# Recognizing a DUF952 protein with a helical minibinder

An aspartate sits in a surface loop of the DUF952 domain-containing protein from Cytophagales, placing a negative charge beside a stretch of aliphatic and aromatic side chains. This protein is the target, and the starting binder is a 63-residue miniprotein that meets it with helices 1 and 3.

Target sequence: MIYHIVVQSEWSLQANHDLYFPADFNSVGFIHCCTYSQLKGVLQRYFQDRSDLLLLSIDEHMLDAELKYEPGLNGELFPHLYGPINSKSIVKVELIR

Starting binder: SKSSGEIRLELIINFLRMAGKRKGIEKEVEEYIKKLQELARKSKDPKAYQELFRKYLRELRKR

Folding the sequences together gives this model.
């Protein structure tokens, strides 16, 4: 199971679609995801000023796109998804802040 | 939300070109793009080319 944090308003624009593309997808070329144990650090580092966040729980075995664990900050491995999130891989959506 | 074309073909093309450069398969990726563009013109249904794109995503992960 991997996780992706989205802004609620951005998610609402795409929730009824087969493929989700985050806003920065064109510039980066992959989607930042994290493990359960990495969630707190990601929230503190990148989302400390936000209160309208959703957590996507993703079954990595149902993904269409390639998932790679690559070094992020301090060499810690993070899951990077090279493509959009296909809707069938999303098993849960929950408000987290 | 956007219309039936909400997943823009241009987003898909840009992603495929980045993937082709990253994997060293630019010629093969241009053939994927050509087929996606042809299907988008013929079908008018965005689900058609999106399903073909999802097939290409799975093919790319094998490379």

All complexes here are computed models, and all outcomes are predictions rather than measurements. Each mutant is made from the best design so far, the incumbent, and every mutation is in the binder.

At the start, helix 1 lies against target Phe25, Gly29, Tyr82 and Gly83. Helix 3 covers target Leu19 and Pro84 and directs Arg54 and Arg58 toward that aspartate, Asp64.

## Phenylalanine 15 to glutamate, arginine 61 to leucine

For phenylalanine 15 to glutamate with arginine 61 to leucine, predicted binding is sharply down. Binder Phe15 rests on target Phe25, Tyr82 and Gly83, while binder Arg61 hydrogen-bonds to the backbone of target Leu63. The mutant cannot be placed reliably, so a buried charge and a lost hydrogen bond are only plausible causes.

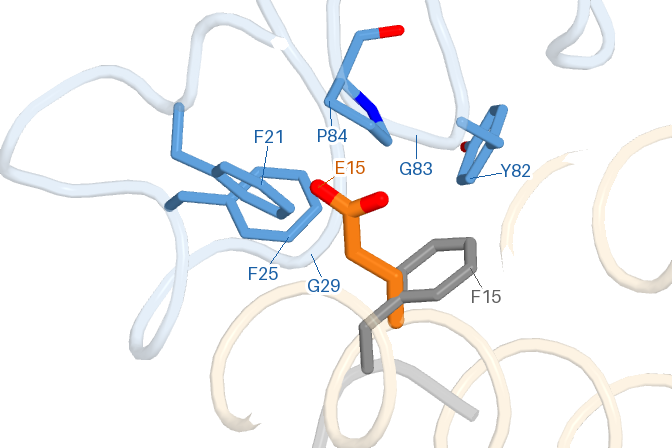
Phenylalanine 15 (gray) to glutamate (orange), overlaid on the earlier pose, with target residues including Phe25, Tyr82 and Gly83 in blue. Here and below, any dashes link polar atoms that lie close in one sampled model; only those that persist from model to model count as bonds in the text.

## Glutamine 50 to glutamate, arginine 61 to lysine

Carrying glutamine 50 to glutamate and arginine 61 to lysine, the binder is predicted to outperform the incumbent. On helix 3, Glu50 settles against target Leu19, which glutamine only grazed. Lys61 keeps the hydrogen bond to target Leu63 and adds contact with Asp64 and Ala65, while binder Asn14 gains a bond to the backbone of target Asn26. Neither mutation can be credited separately, and both are carried forward.

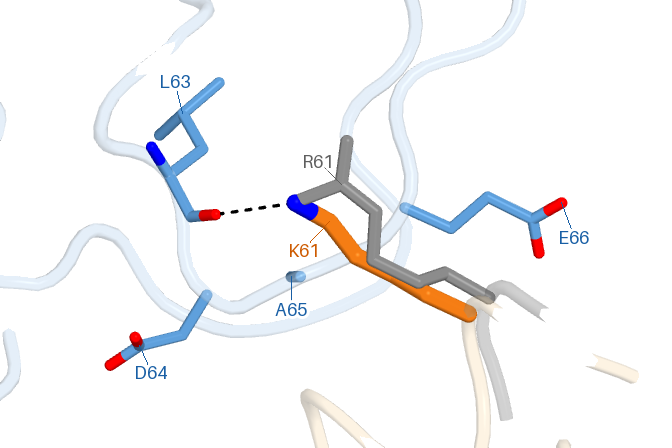
Arginine 61 to lysine, beside target Leu63, Asp64, Ala65 and Glu66.

## Arginine 8 to serine, arginine 58 to asparagine

Arginine 8 to serine and arginine 58 to asparagine, placed in the incumbent, shift modelled binding very unfavorably. On helix 1, Arg8 hydrogen-bonds to target Gln14 and the Leu19 backbone and lies against His17 and Phe21; serine holds none of these. On helix 3, Asn58 gives up the salt bridge to target Asp64. Either loss could be responsible.

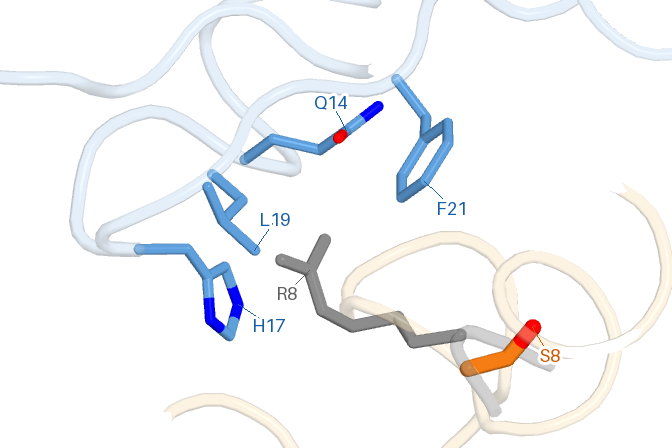
Arginine 8 to serine, with target Gln14, His17, Leu19 and Phe21.

## Leucine 11 to isoleucine, glutamate 50 to proline, leucine 57 to lysine

The binder is modified through leucine 11 to isoleucine, glutamate 50 to proline and leucine 57 to lysine, and its predicted affinity falls steeply. In the incumbent, Leu11 touches target Phe21 and Asn26, Glu50 meets target Leu19, and Leu57 meets target Asp64 and Pro84. No dependable complex emerges. Proline may distort helix 3, and lysine may suit the Pro84 surface poorly.

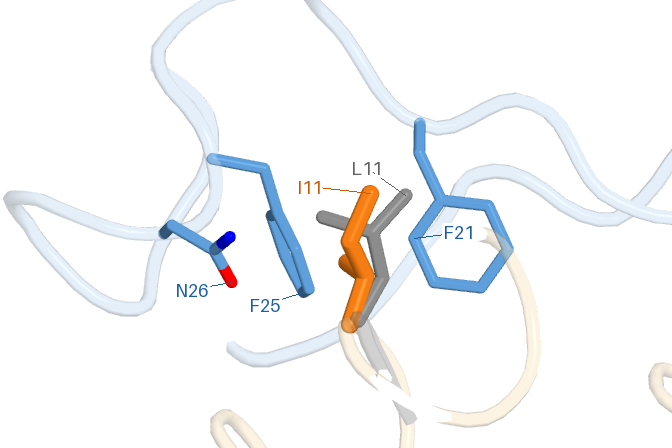
Leucine 11 to isoleucine, overlaid on the earlier pose near target Phe21, Phe25 and Asn26.

## Isoleucine 12 to valine, arginine 22 to leucine, leucine 57 to arginine

With isoleucine 12 to valine, arginine 22 to leucine and leucine 57 to arginine, computed binding is far down. The original residues contact target Phe21, Tyr82, and Asp64 with Pro84, respectively. Although an arginine near Asp64 looks attractive, it replaces a nonpolar contact. The mutant's position is too uncertain to establish a cause.

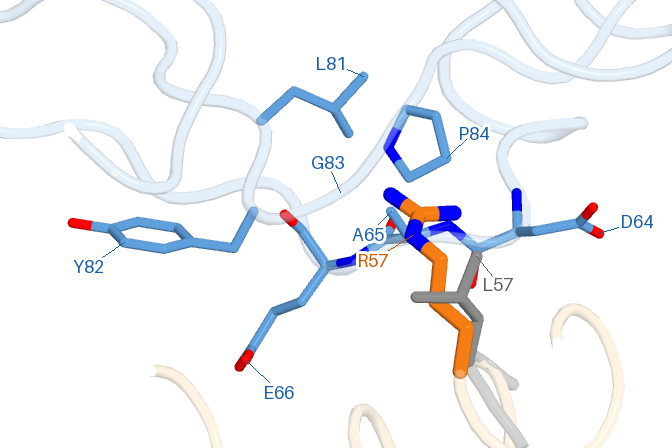
Leucine 57 to arginine, overlaid on the earlier pose near target Asp64, Ala65, Glu66 and Pro84.

## Arginine 8 to methionine

The binder bearing arginine 8 to methionine is expected to bind better than the incumbent. Methionine surrenders arginine's hydrogen bonds but lies against target Gln14, His17, Leu19 and Phe21. Binder Ile12, Phe15 and Met18 also gain contact with target Leu19, Phe21 and Phe25, respectively. Position 8 apparently benefits from a long nonpolar chain that covers a surface serine could not reach. This mutant becomes the incumbent.

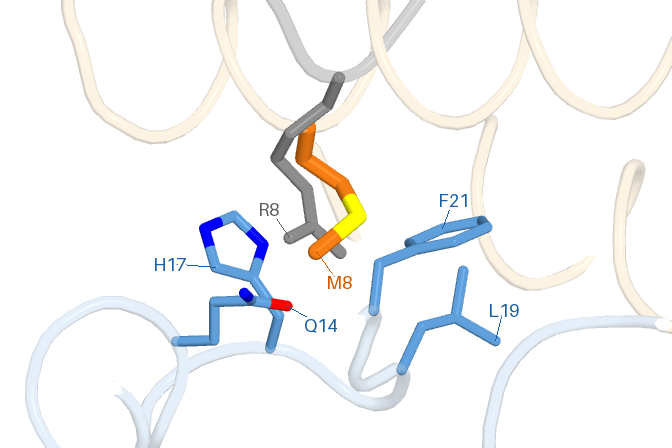
Arginine 8 to methionine, with target Gln14, His17, Leu19 and Phe21.

## Leucine 57 to valine

Leucine 57 to valine, introduced into the incumbent, shifts predicted binding unfavorably. Valine still meets target Asp64 and Ala65 but loses Pro84. The shorter side chain probably cannot span the gap to the proline ring, and its beta branching is also less suited to a helix.

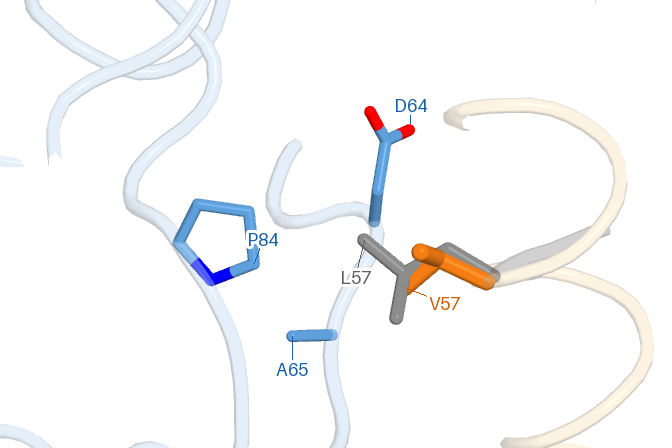
Leucine 57 to valine, beside target Asp64, Ala65 and Pro84.

## Glutamate 50 to isoleucine, leucine 57 to methionine, lysine 61 to glutamine

Glutamate 50 to isoleucine, leucine 57 to methionine and lysine 61 to glutamine alter helix 3, and modelled affinity falls greatly. Ile50 retains target Leu19 but loses the hydrogen bonds to His17 and the Asp18 backbone. Gln61 bonds to the backbone of target Asp64 instead of Leu63 and leaves Ala65 and Glu66. Met57 preserves leucine's partners, so suspicion falls mainly on the other two.

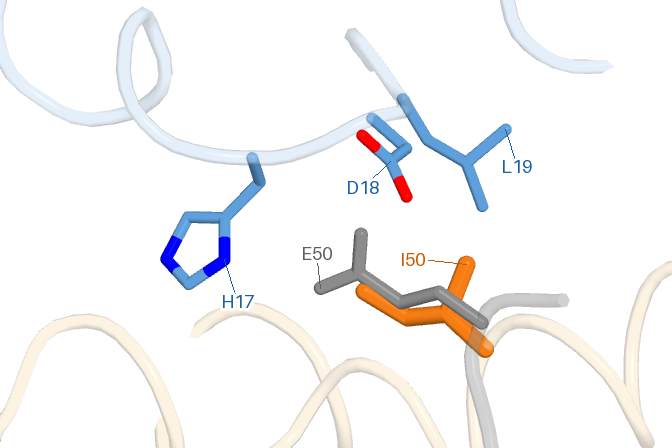
Glutamate 50 to isoleucine, with target His17, Asp18 and Leu19.

## Glutamate 50 to lysine

The prediction for glutamate 50 to lysine is that binding is sharply down. Binder Glu50 lies close to target Asp18, and lysine turns that apparent repulsion into a salt bridge. It also forfeits the hydrogen bonds to target His17 and the Asp18 backbone, along with packing against His17 and Leu19. That fit to the loop seems to be worth more than a matched charge.

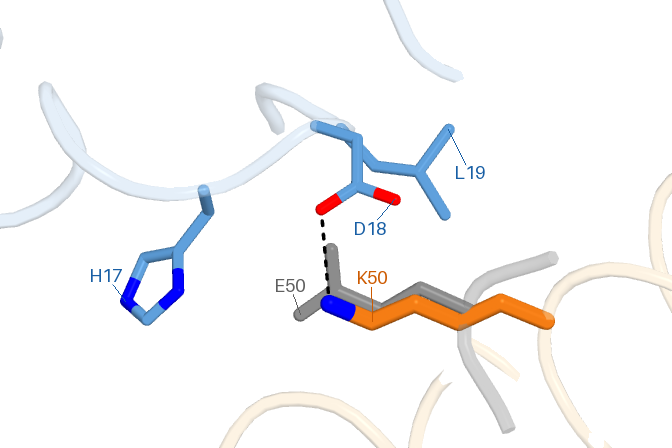
Glutamate 50 to lysine, with target His17, Asp18 and Leu19.

## Serine 4 to glycine, phenylalanine 15 to tyrosine

With serine 4 to glycine and phenylalanine 15 to tyrosine, the binder is predicted to underperform the incumbent. Position 4 only brushes target His17 in either form. Tyr15 keeps target Phe21, Phe25 and Gly83 and adds a hydrogen bond to the Tyr82 backbone, so the contacts do not explain the decline. Desolvating the hydroxyl or loosening the helix with glycine may carry a cost.

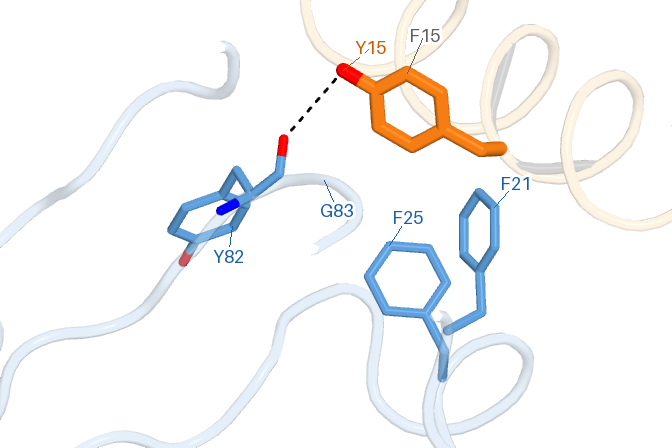
Phenylalanine 15 to tyrosine, among target Phe21, Phe25, Tyr82 and Gly83.

## Arginine 54 to tyrosine, lysine 61 to methionine

Arginine 54 to tyrosine and lysine 61 to methionine, set into the incumbent, move computed binding far in the unfavorable direction. Binder Arg54 lies on target Leu19 and pairs with Asp64, while binder Lys61 bonds to the target's Leu63 backbone. The mutant has no trustworthy placement, but removing two positive charges beside an acidic loop is a likely liability.

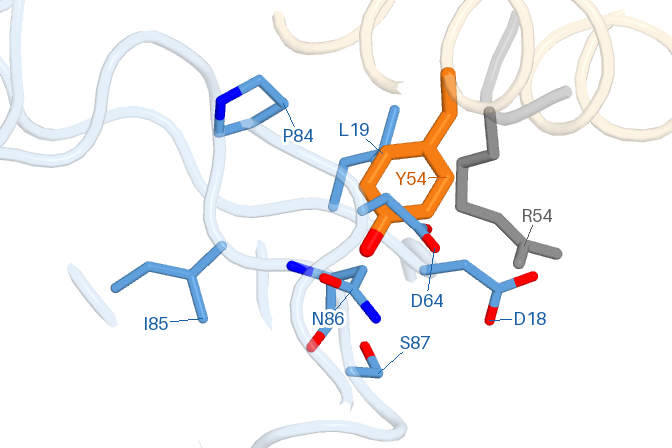
Arginine 54 to tyrosine, overlaid on the earlier pose near target Leu19, Asp64 and Pro84.

## Arginine 58 to asparagine

The binder is changed through arginine 58 to asparagine alone, and its predicted affinity drops steeply. The short, neutral amide scarcely reaches target Asp64, and the salt bridge disappears, as does one between binder Lys47 and target Asp18. Previously paired with a mutation at position 8, this change is now isolated, suggesting that charge and reach toward Asp64 matter in themselves.

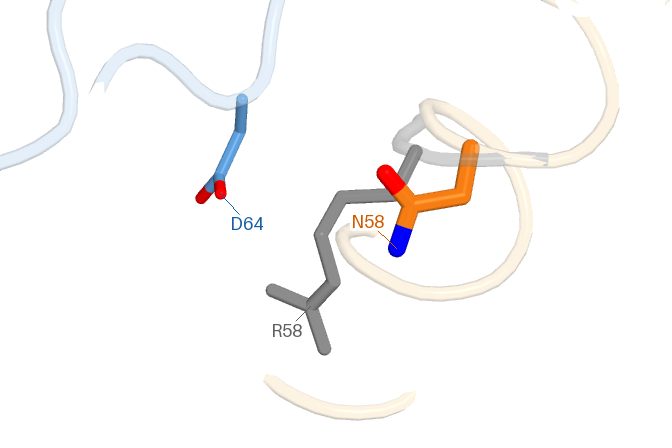
Arginine 58 to asparagine, beside target Asp64.

## Isoleucine 12 to valine, phenylalanine 53 to tryptophan

For isoleucine 12 to valine with phenylalanine 53 to tryptophan, expected binding is far down. Binder Ile12 touches target Leu19 and Phe21, and binder Phe53 touches target Leu19 and Pro84. Shrinking one side chain and enlarging the other may spoil their shared fit around Leu19, though no reliable complex is available to show it.

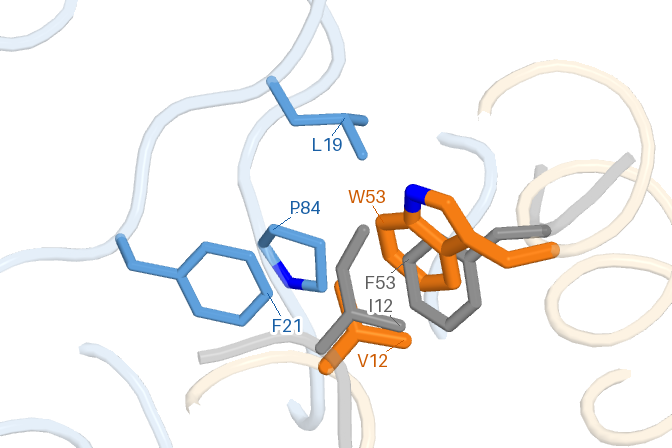
Phenylalanine 53 to tryptophan and isoleucine 12 to valine, with target Leu19, Phe21 and Pro84.

## Leucine 11 to phenylalanine, lysine 27 to glutamate, leucine 52 to proline

Carrying leucine 11 to phenylalanine, lysine 27 to glutamate and leucine 52 to proline, the binder surpasses the incumbent in predicted binding. Where Leu11 met only target Phe21, the new ring also reaches Phe25 and Asn26. Binder positions 27, on helix 2, and 52, on helix 3, make no lasting target contact before or after. Wider aromatic packing is the natural inference, although it is not tested alone. All three mutations are carried forward.

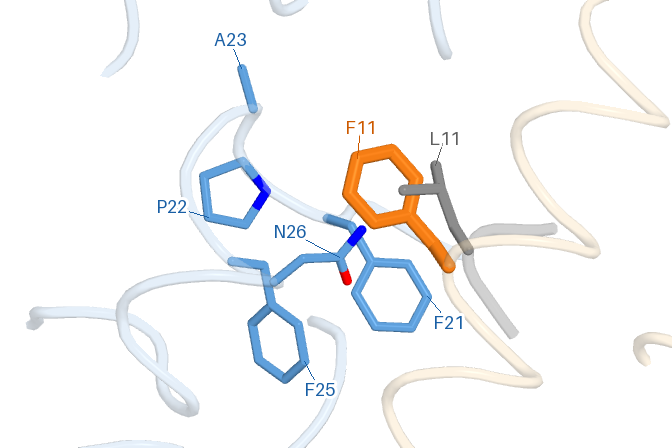
Leucine 11 to phenylalanine, near target Phe21, Phe25 and Asn26.

## Phenylalanine 15 to leucine

Phenylalanine 15 to leucine, placed in the incumbent, shifts modelled binding very unfavorably. The ring spans target Phe21, Phe25, Tyr82 and Gly83, and with leucine the binder finds no well-defined seat. Since leucine is also nonpolar, the size and flat shape of the ring probably matter.

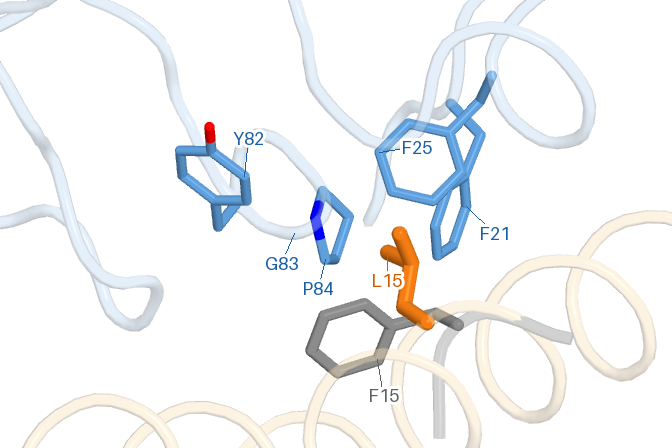
Phenylalanine 15 to leucine, overlaid on the earlier pose among target Phe21, Phe25, Tyr82 and Gly83.

## Arginine 22 to serine

Arginine 22 to serine modifies helix 1, and computed affinity falls sharply. Arginine lies against target Tyr82, whereas serine makes no persistent contact; binder Asn14 also parts from target Asn26. Arginine's long chain and flat cationic head suit an aromatic neighbor, which may explain its value without a salt bridge.

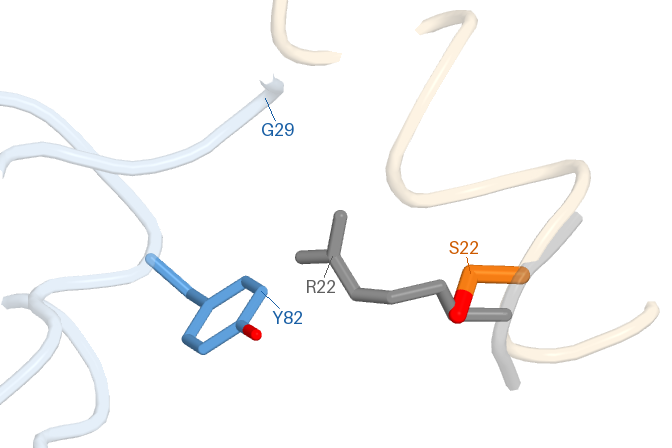
Arginine 22 to serine, with target Gly29 and Tyr82.

## Phenylalanine 11 to arginine, arginine 22 to aspartate, proline 46 to isoleucine

With phenylalanine 11 to arginine, arginine 22 to aspartate and proline 46 to isoleucine, predicted binding is steeply down. Arg11 gains a salt bridge to target Glu10 and a hydrogen bond to the Phe21 backbone but leaves Phe25 and Asn26. Asp22 loses target Tyr82, while Ile46 keeps target His17. The new polar contacts apparently cannot repay the lost packing.

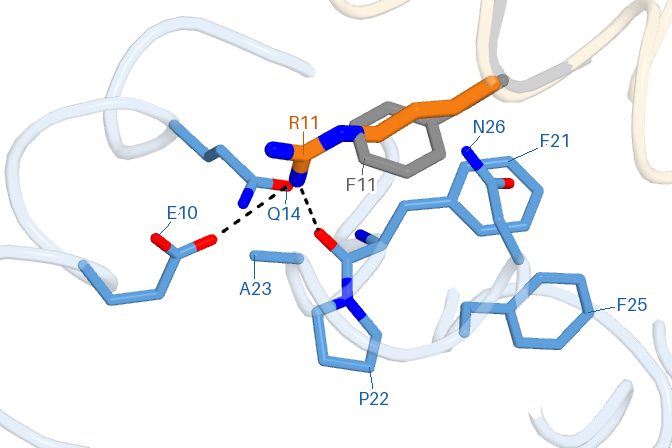
Phenylalanine 11 to arginine, near target Glu10, Phe21, Phe25 and Asn26.

## Phenylalanine 53 to tryptophan, leucine 57 to methionine

The binder bearing phenylalanine 53 to tryptophan and leucine 57 to methionine is expected to bind far worse than the incumbent. Both original residues rest on target Pro84, and the mutant's docking is uncertain. Both mutants containing Trp53 fare badly, hinting that the indole is too large, but neither isolates it.

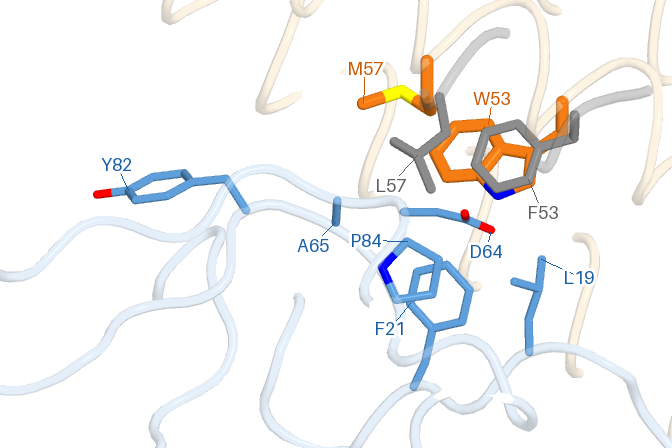
Phenylalanine 53 to tryptophan and leucine 57 to methionine, near target Leu19, Asp64, Ala65 and Pro84.

## The resulting design

The best design, predicted to bind far better than the start, combines arginine 8 to methionine, leucine 11 to phenylalanine, lysine 27 to glutamate, glutamine 50 to glutamate, leucine 52 to proline and arginine 61 to lysine.

Final binder: SKSSGEIMLEFIINFLRMAGKRKGIEEEVEEYIKKLQELARKSKDPKAYEEPFRKYLRELKKR

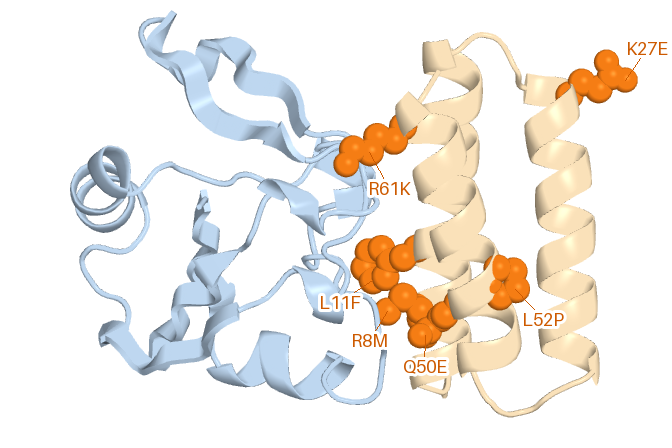
The final complex, with the target pale blue, the binder pale orange and side chains that differ from the start as orange spheres.

## What this target wants from a binder

On helix 1, the predictions favor broad nonpolar coverage of target Leu19, Phe21 and Phe25: methionine at 8, phenylalanine at 15 and probably phenylalanine at 11, with arginine at 22 reaching target Tyr82.

On helix 3, they favor phenylalanine at 53 and leucine at 57 against target Pro84, and glutamate at 50 to hydrogen-bond with target His17 and the Asp18 backbone. The acidic loop around target Asp64 is best met by long cationic side chains, most clearly arginine at 58, alongside arginine at 54 and lysine at 61.

The predictions argue against shortening binder residues 22, 57 or 58, replacing the ring at 15 and, less certainly, enlarging the ring at 53. They also discourage gaining a salt bridge at the expense of existing packing and hydrogen bonds.